The target is an RNA-binding S4 domain-containing protein from Paracoccus, possibly just one domain of it. Its site combines a patch of strands and their loops with a proline-rich, acidic tail.

Target sequence: MVETIRLDRWLCHARVFKTRSLAADRIAAGGIRVNGVPCRKPGQELRPGDVVTAAVPGGVRSLRMRAPGARRGPPAEARLLYDDLDAPAGDGAPAAPWPDEDED

The starting design is a helical minibinder of 92 residues: GARRFLRRIRELFIFLMRRWARELERTGDSEEFIRRFTRFNREAREVLRRRERRRGRPLREEDVEDLYRFFWEFYNRMFDRAARRYRERLRQ

Predicted starting complex, target first:
Amino acid sequence: MVETIRLDRWLCHARVFKTRSLAADRIAAGGIRVNGVPCRKPGQELRPGDVVTAAVPGGVRSLRMRAPGARRGPPAEARLLYDDLDAPAGDGAPAAPWPDEDED
Amino acid sequence: GARRFLRRIRELFIFLMRRWARELERTGDSEEFIRRFTRFNREAREVLRRRERRRGRPLREEDVEDLYRFFWEFYNRMFDRAARRYRERLRQ
Repeated sequence: MVETIRLDRWLCHARVFKTRSLAADRIAAGGIRVNGVPCRKPGQELRPGDVVTAAVPGGVRSLRMRAPGARRGPPAEARLLYDDLDAPAGDGAPAAPWPDEDED
Repeated sequence: GARRFLRRIRELFIFLMRRWARELERTGDSEEFIRRFTRFNREAREVLRRRERRRGRPLREEDVEDLYRFFWEFYNRMFDRAARRYRERLRQ
């Protein structure tokens, strides 16, 4: 059975934002993409398998939705709602040839 | 100094985004593009933290925020263009 949920509500349940209102503000401001497509509708329906990319302080979160969740629970409960897509590469190689700090 | 270092990171990001966007345009694999962007973002944070530790002083918070804003805005443009081009090719 496929359960769906509003984007703003899910971002709150997943603890990406502290409140649904903050999530809605970020969505309207252009900080959220769903399956790579910009989304400015806080009521956008999410389904399991959808990938949400959120611009947050200090970077981005890219999460594949697993479940809508019943509520905004503690962090351990929230982590069950998604797969995190920022896992490091299996071989440990860096994503990029980063500049050496001595090259300033 | 710090400005030159941050500029080099911006230039690296632009270079990689263009390469990864060409792959997205060819394959339609948006999840792989998202994963590469997300990993780059995380590693950039680690690289900046490492520099701060080695230099013994923090980068300016505003400069770091500007860098991440640039990443997000440029990523959005590259994704939208590549995804559109992929869809256009499928219609042919």

Binder helix 2 runs across both the strands and the tail, while helix 1 meets the tail and helix 3 lies over the strands near target R33. All structures and binding changes here are computed predictions, not measurements. Each round mutates the best design so far, called the parent, and only an improved variant replaces it.

In round 1, when it comes to A44G and R50K, predicted binding gets worse. On helix 2, A44 rests against target W98, which glycine hardly reaches, while position 50 only grazes target E101 with either side chain. Losing the methyl group may loosen the packing, and glycine also tends to destabilize helices.

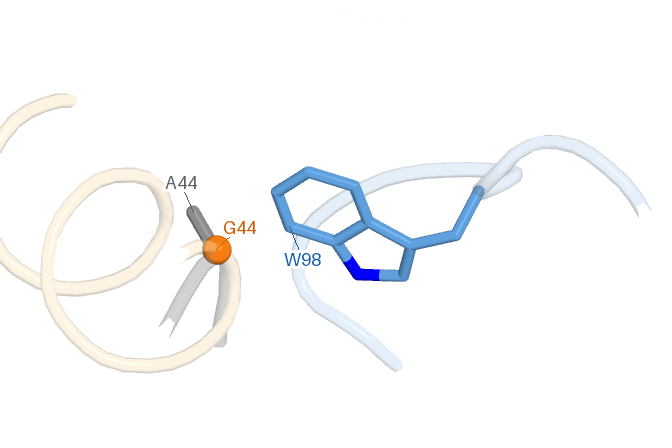
A44G beside target W98, with the old side chain gray, the new one orange and target residues blue. Throughout, dashed lines are the polar contacts of just the one model drawn; the text goes by what most predictions agree on, which may be fewer bonds.

With F37V and R50N in place in round 2, modelled binding is far weaker than the parent's. F37 on helix 2 lies against target V60, whereas R50 is peripheral. The variant cannot be placed reliably, so its contacts are unknown, but valine may be too short to replace the ring.

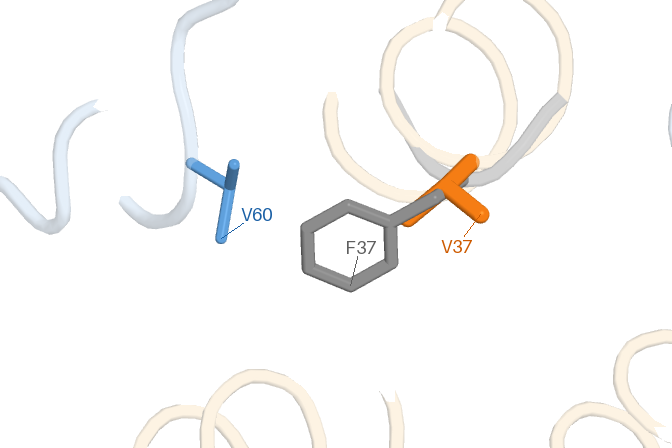
F37V beside target V60.

In round 3, the N41V and R51Y variant's engagement with the target is predicted to intensify. On helix 2, N41 touches target V60, and valine touches both G59 and V60, plausibly suiting this nonpolar spot better than an amide. Y51 keeps arginine's contact with target E101 but gives up a salt bridge to D104. Both mutations pass into the new parent, their separate contributions unknown.

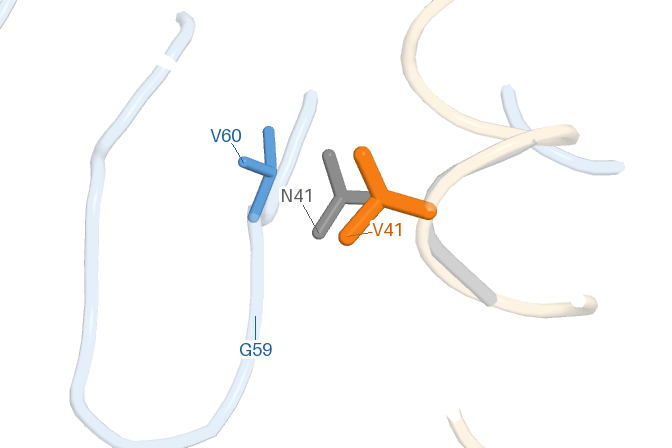
N41V with target G59 and V60.

Put simply, N76D and D80E in round 4 are expected to make the binder stick more tightly. On helix 3, position 76 trades a hydrogen bond to target R33 for a salt bridge, while position 80 loses its own bridge to R33 and has no stable partner. The negative charge may be better placed at 76. Both mutations are carried forward.

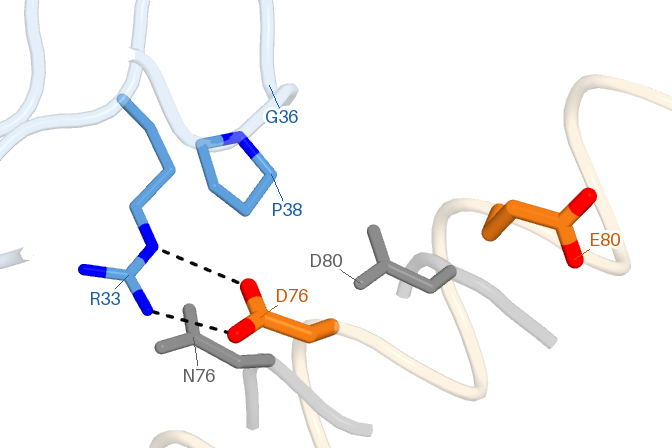
N76D and D80E with target R33, G36 and P38.

As for R39H and D76E in round 5, computed binding gets much worse. On helix 2, R39 hydrogen-bonds to the target's A93 backbone and touches A95; histidine bonds to the A87 backbone instead. Binder E43 also loses its hydrogen bond to target W98. Since E76 still pairs with target R33, a loosened hold on the tail is a plausible cause.

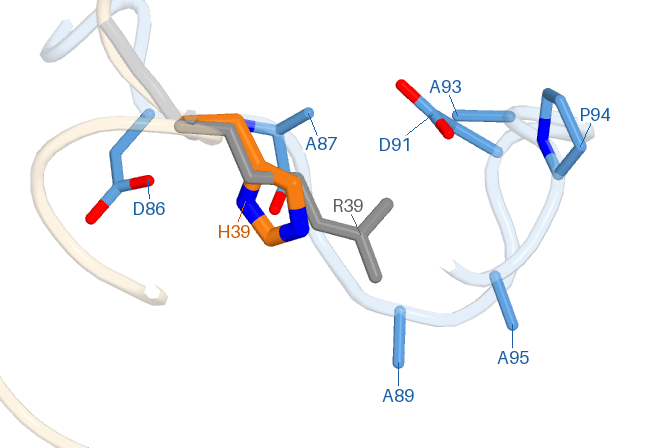
R39H with target A87, A93, A95 and their neighbors.

With F37V and A44W in round 6, predicted binding is much weaker than the parent's. V37 loses the contact with target V60, while W44 still meets target W98. A gap at 37 may be responsible, although the extra bulk at 44 could also cost something.

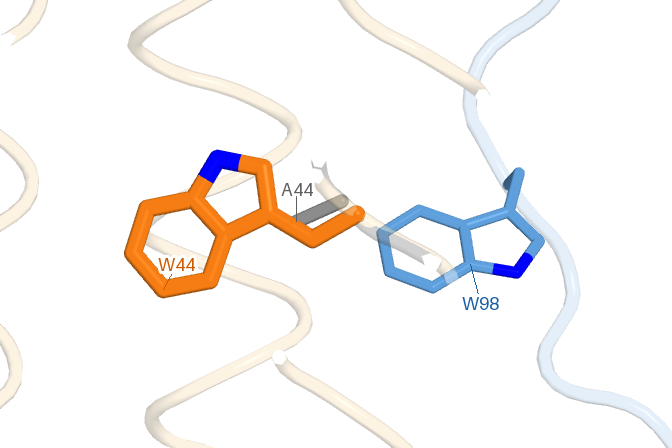
A44W beside target W98.

In round 7, the D76S and F79Y variant's modelled engagement fades sharply. Serine reduces the salt bridge with target R33 to a hydrogen bond. Nearby on helix 3, Y79 stays against target G36 and adds a hydrogen bond to the N35 backbone, which apparently cannot make up for the missing charge.

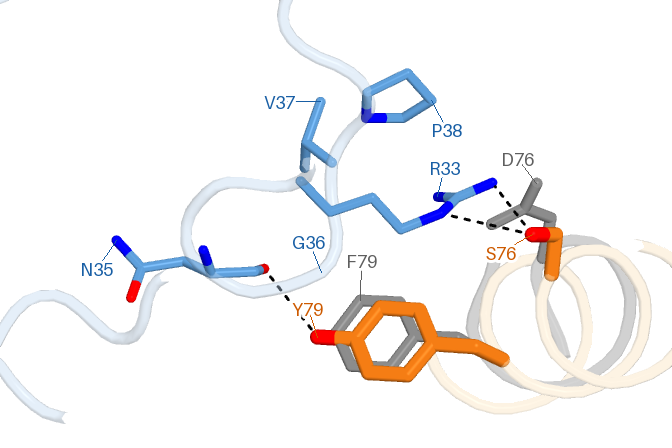
D76S and F79Y with target R33, N35 and G36.

Put simply, R42A and R45K in round 8 make the binder stick less tightly in the prediction. On helix 2, R42 forms a salt bridge with target D86 that alanine cannot make. K45 touches target G58 just as arginine does, so the lost charge pair is the likelier explanation.

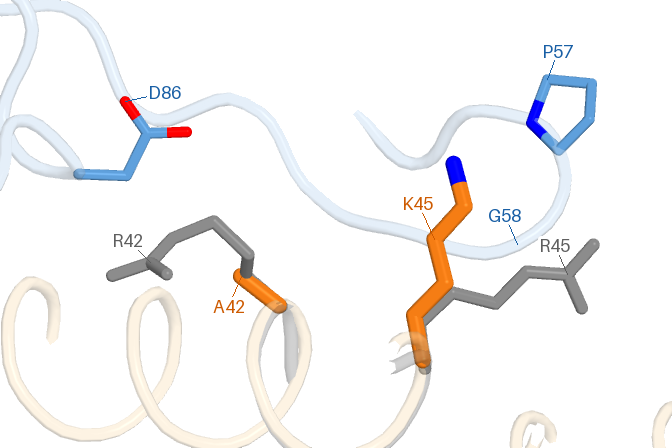
R42A and R45K with target P57, G58 and D86.

When it comes to L12F and E43I in round 9, predicted binding stays about where it was. On helix 1, L12 touches target P97 and W98, and phenylalanine extends this to A96 and P99. I43 remains against target W98 but forfeits glutamate's hydrogen bonds to that residue and the A95 backbone. Gain and loss may cancel, and neither mutation is kept.

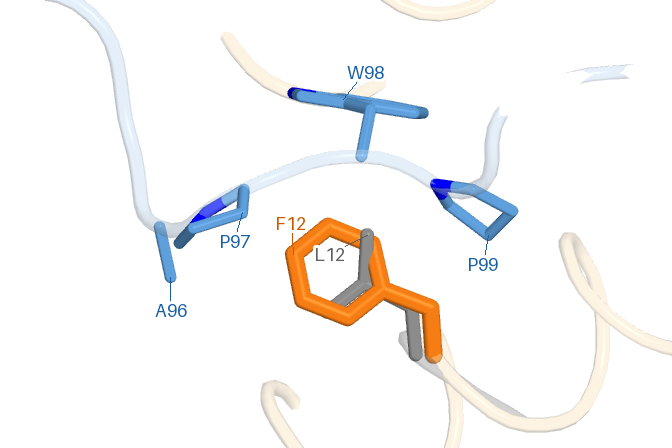
L12F with target A96, P97, W98 and P99.

With F40L and R45E in place in round 10, computed binding falls far below the parent's. These helix 2 positions lose their respective contacts with target W98 and G58, and the binder shifts, shedding contacts with target V60 and E101 too. The smaller side chain, the reversed charge or both may unseat the helix.

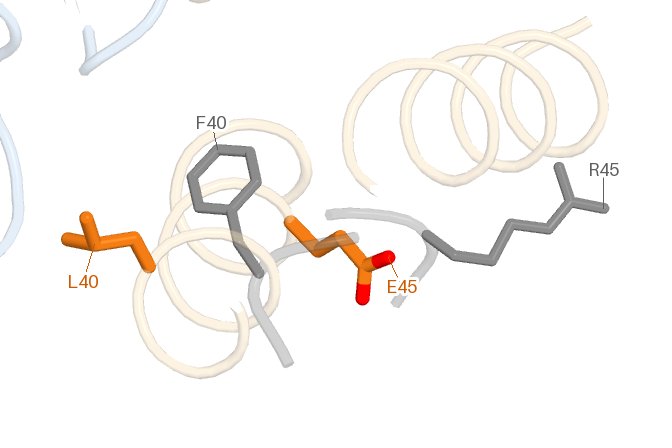
F40L and R45E, with the old binder laid onto the new pose.

In round 11, the V41W and E43Q variant's predicted engagement remains roughly steady. W41 touches target G59 and V60 as valine does, while Q43 keeps contact with target W98 but loses glutamate's hydrogen bonds. Binder F37 also slips from target V60. The contacts do not explain why these losses are tolerated, and the parent stays.

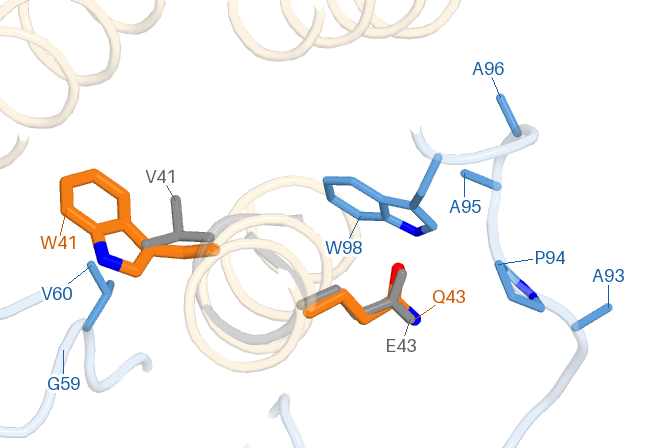
V41W and E43Q with target G59, V60, A95 and W98.

In short, E31Q and R45K in round 12 are expected to make the binder stick far less tightly. On helix 2, E31 forms a salt bridge with target R64. Glutamine offers hydrogen bonds to R64 and the G49 backbone instead, and no longer touches target L85. K45 again preserves its contact, which suggests that the charge at 31 matters.

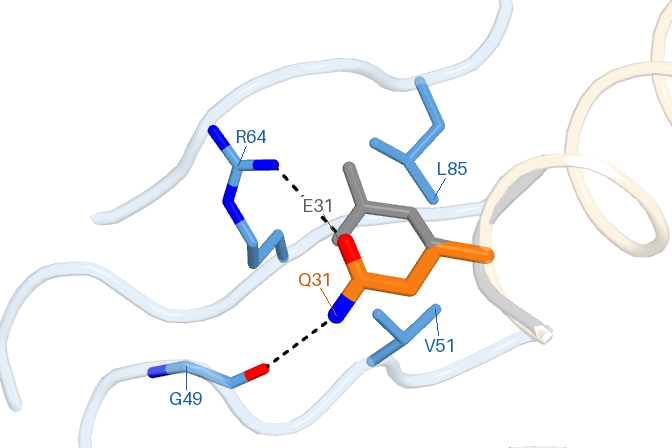
E31Q with target G49, V51, R64 and L85.

Turning to I34S and F40Y in round 13, modelled binding gets far worse. In the parent, I34 on helix 2 sits against target V51, and F40 against target W98. The variant has no dependable placement to inspect, but both mutations bring hydroxyl groups to nonpolar contacts, where burial may be costly.

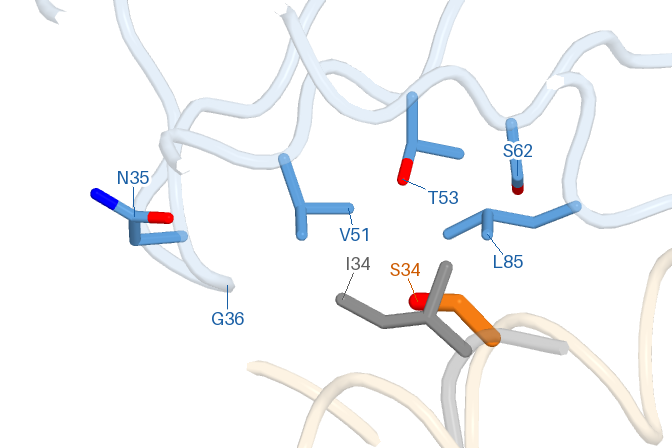
I34S with target V51, T53, S62 and L85.

With F5H and F37D in round 14, predicted binding is far weaker than the parent's. F5 on helix 1 lies against target P99 and E101, and F37 against target V60. The new arrangement is too uncertain to assign contacts. Like valine, aspartate removes the large ring at 37, and its charge probably suits that hydrophobic surface poorly.

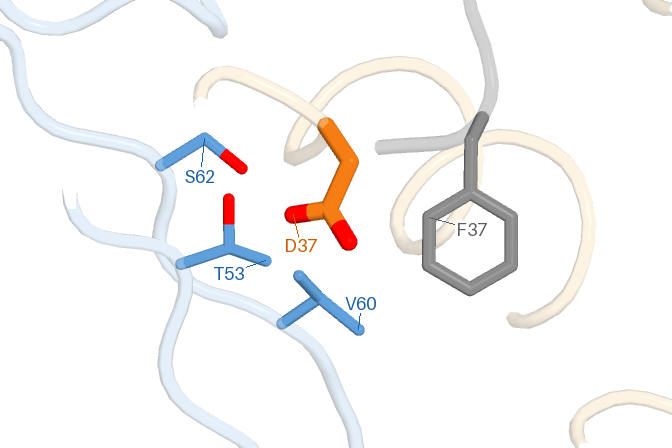
F37D with target T53, V60 and S62, the variant laid onto the parent's pose.

In round 15, the I34V and A44V variant's engagement is predicted to fade. V34 only brushes target V51 and its neighbors, suggesting that isoleucine's extra carbon helps fill this space. V44 still meets target W98, although valine is less suited to a helix than alanine.

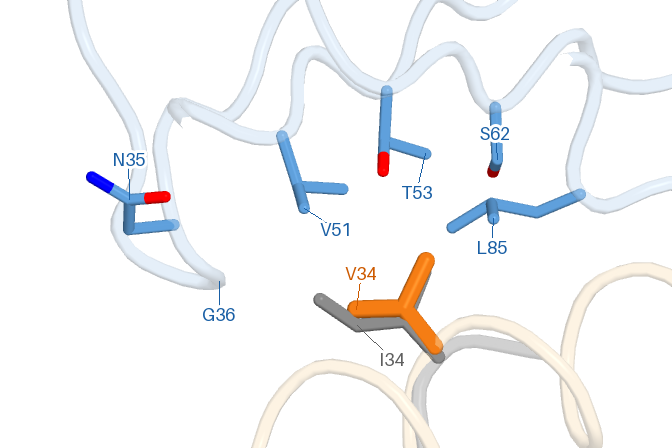
I34V with target V51, T53, S62 and L85.

Put simply, R42Q and F79Y in round 16 loosen the binder's computed grip. Glutamine replaces the salt bridge to target D86 with hydrogen bonds to D86 and the V60 backbone. Y79 again bonds to the target's N35 backbone. As with R42A, the missing charge may be the cause, though tyrosine's effect is not isolated.

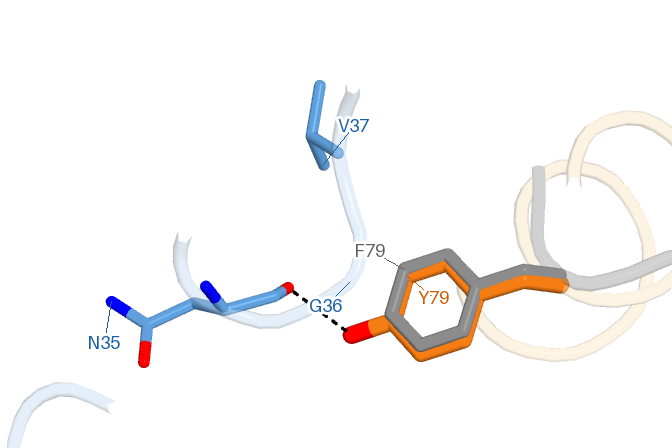
F79Y with target N35, G36 and V37.

The best design overall comes from round 4. It carries N41V, R51Y, N76D and D80E, and is predicted to bind far better than the start, with a confidently modelled interface.

Its sequence is: GARRFLRRIRELFIFLMRRWARELERTGDSEEFIRRFTRFVREAREVLRRYERRRGRPLREEDVEDLYRFFWEFYDRMFERAARRYRERLRQ

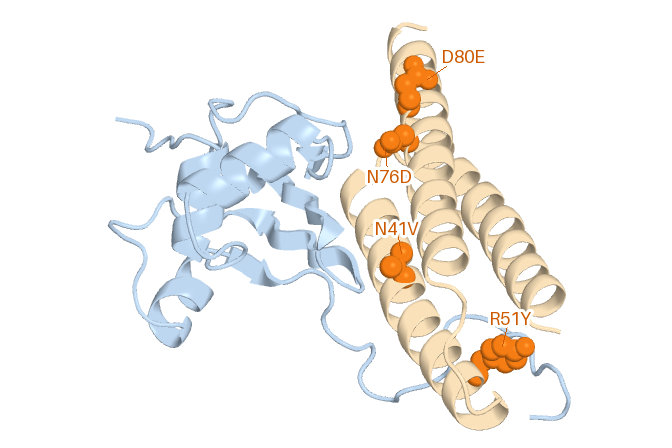
The final complex, with the target pale blue, the binder pale orange and the side chains from N41V, R51Y, N76D and D80E as orange spheres.

Against this target, the predictions favor nonpolar packing flanked by matched charges, although paired mutations make each residue's role an inference. At the strands, they favor substantial hydrophobic side chains: binder I34 against target V51, F37 against V60, and V41, or possibly tryptophan, against G59 and V60. Binder T38 and W72 also contact this surface but are untested. Along the tail, they favor binder F40 and a small A44 at target W98, R39 reaching the backbone, and nonpolar helix 1 residues on the prolines. Binder positions 12 and 43 appear more tolerant.

The favored charge pairs are binder E31 with target R64, binder R42 with target D86, and binder D76 with target R33. The predictions argue against trading these for neutral hydrogen bonds, even additional ones, and against smaller or more polar side chains at binder positions 34, 37 and 40.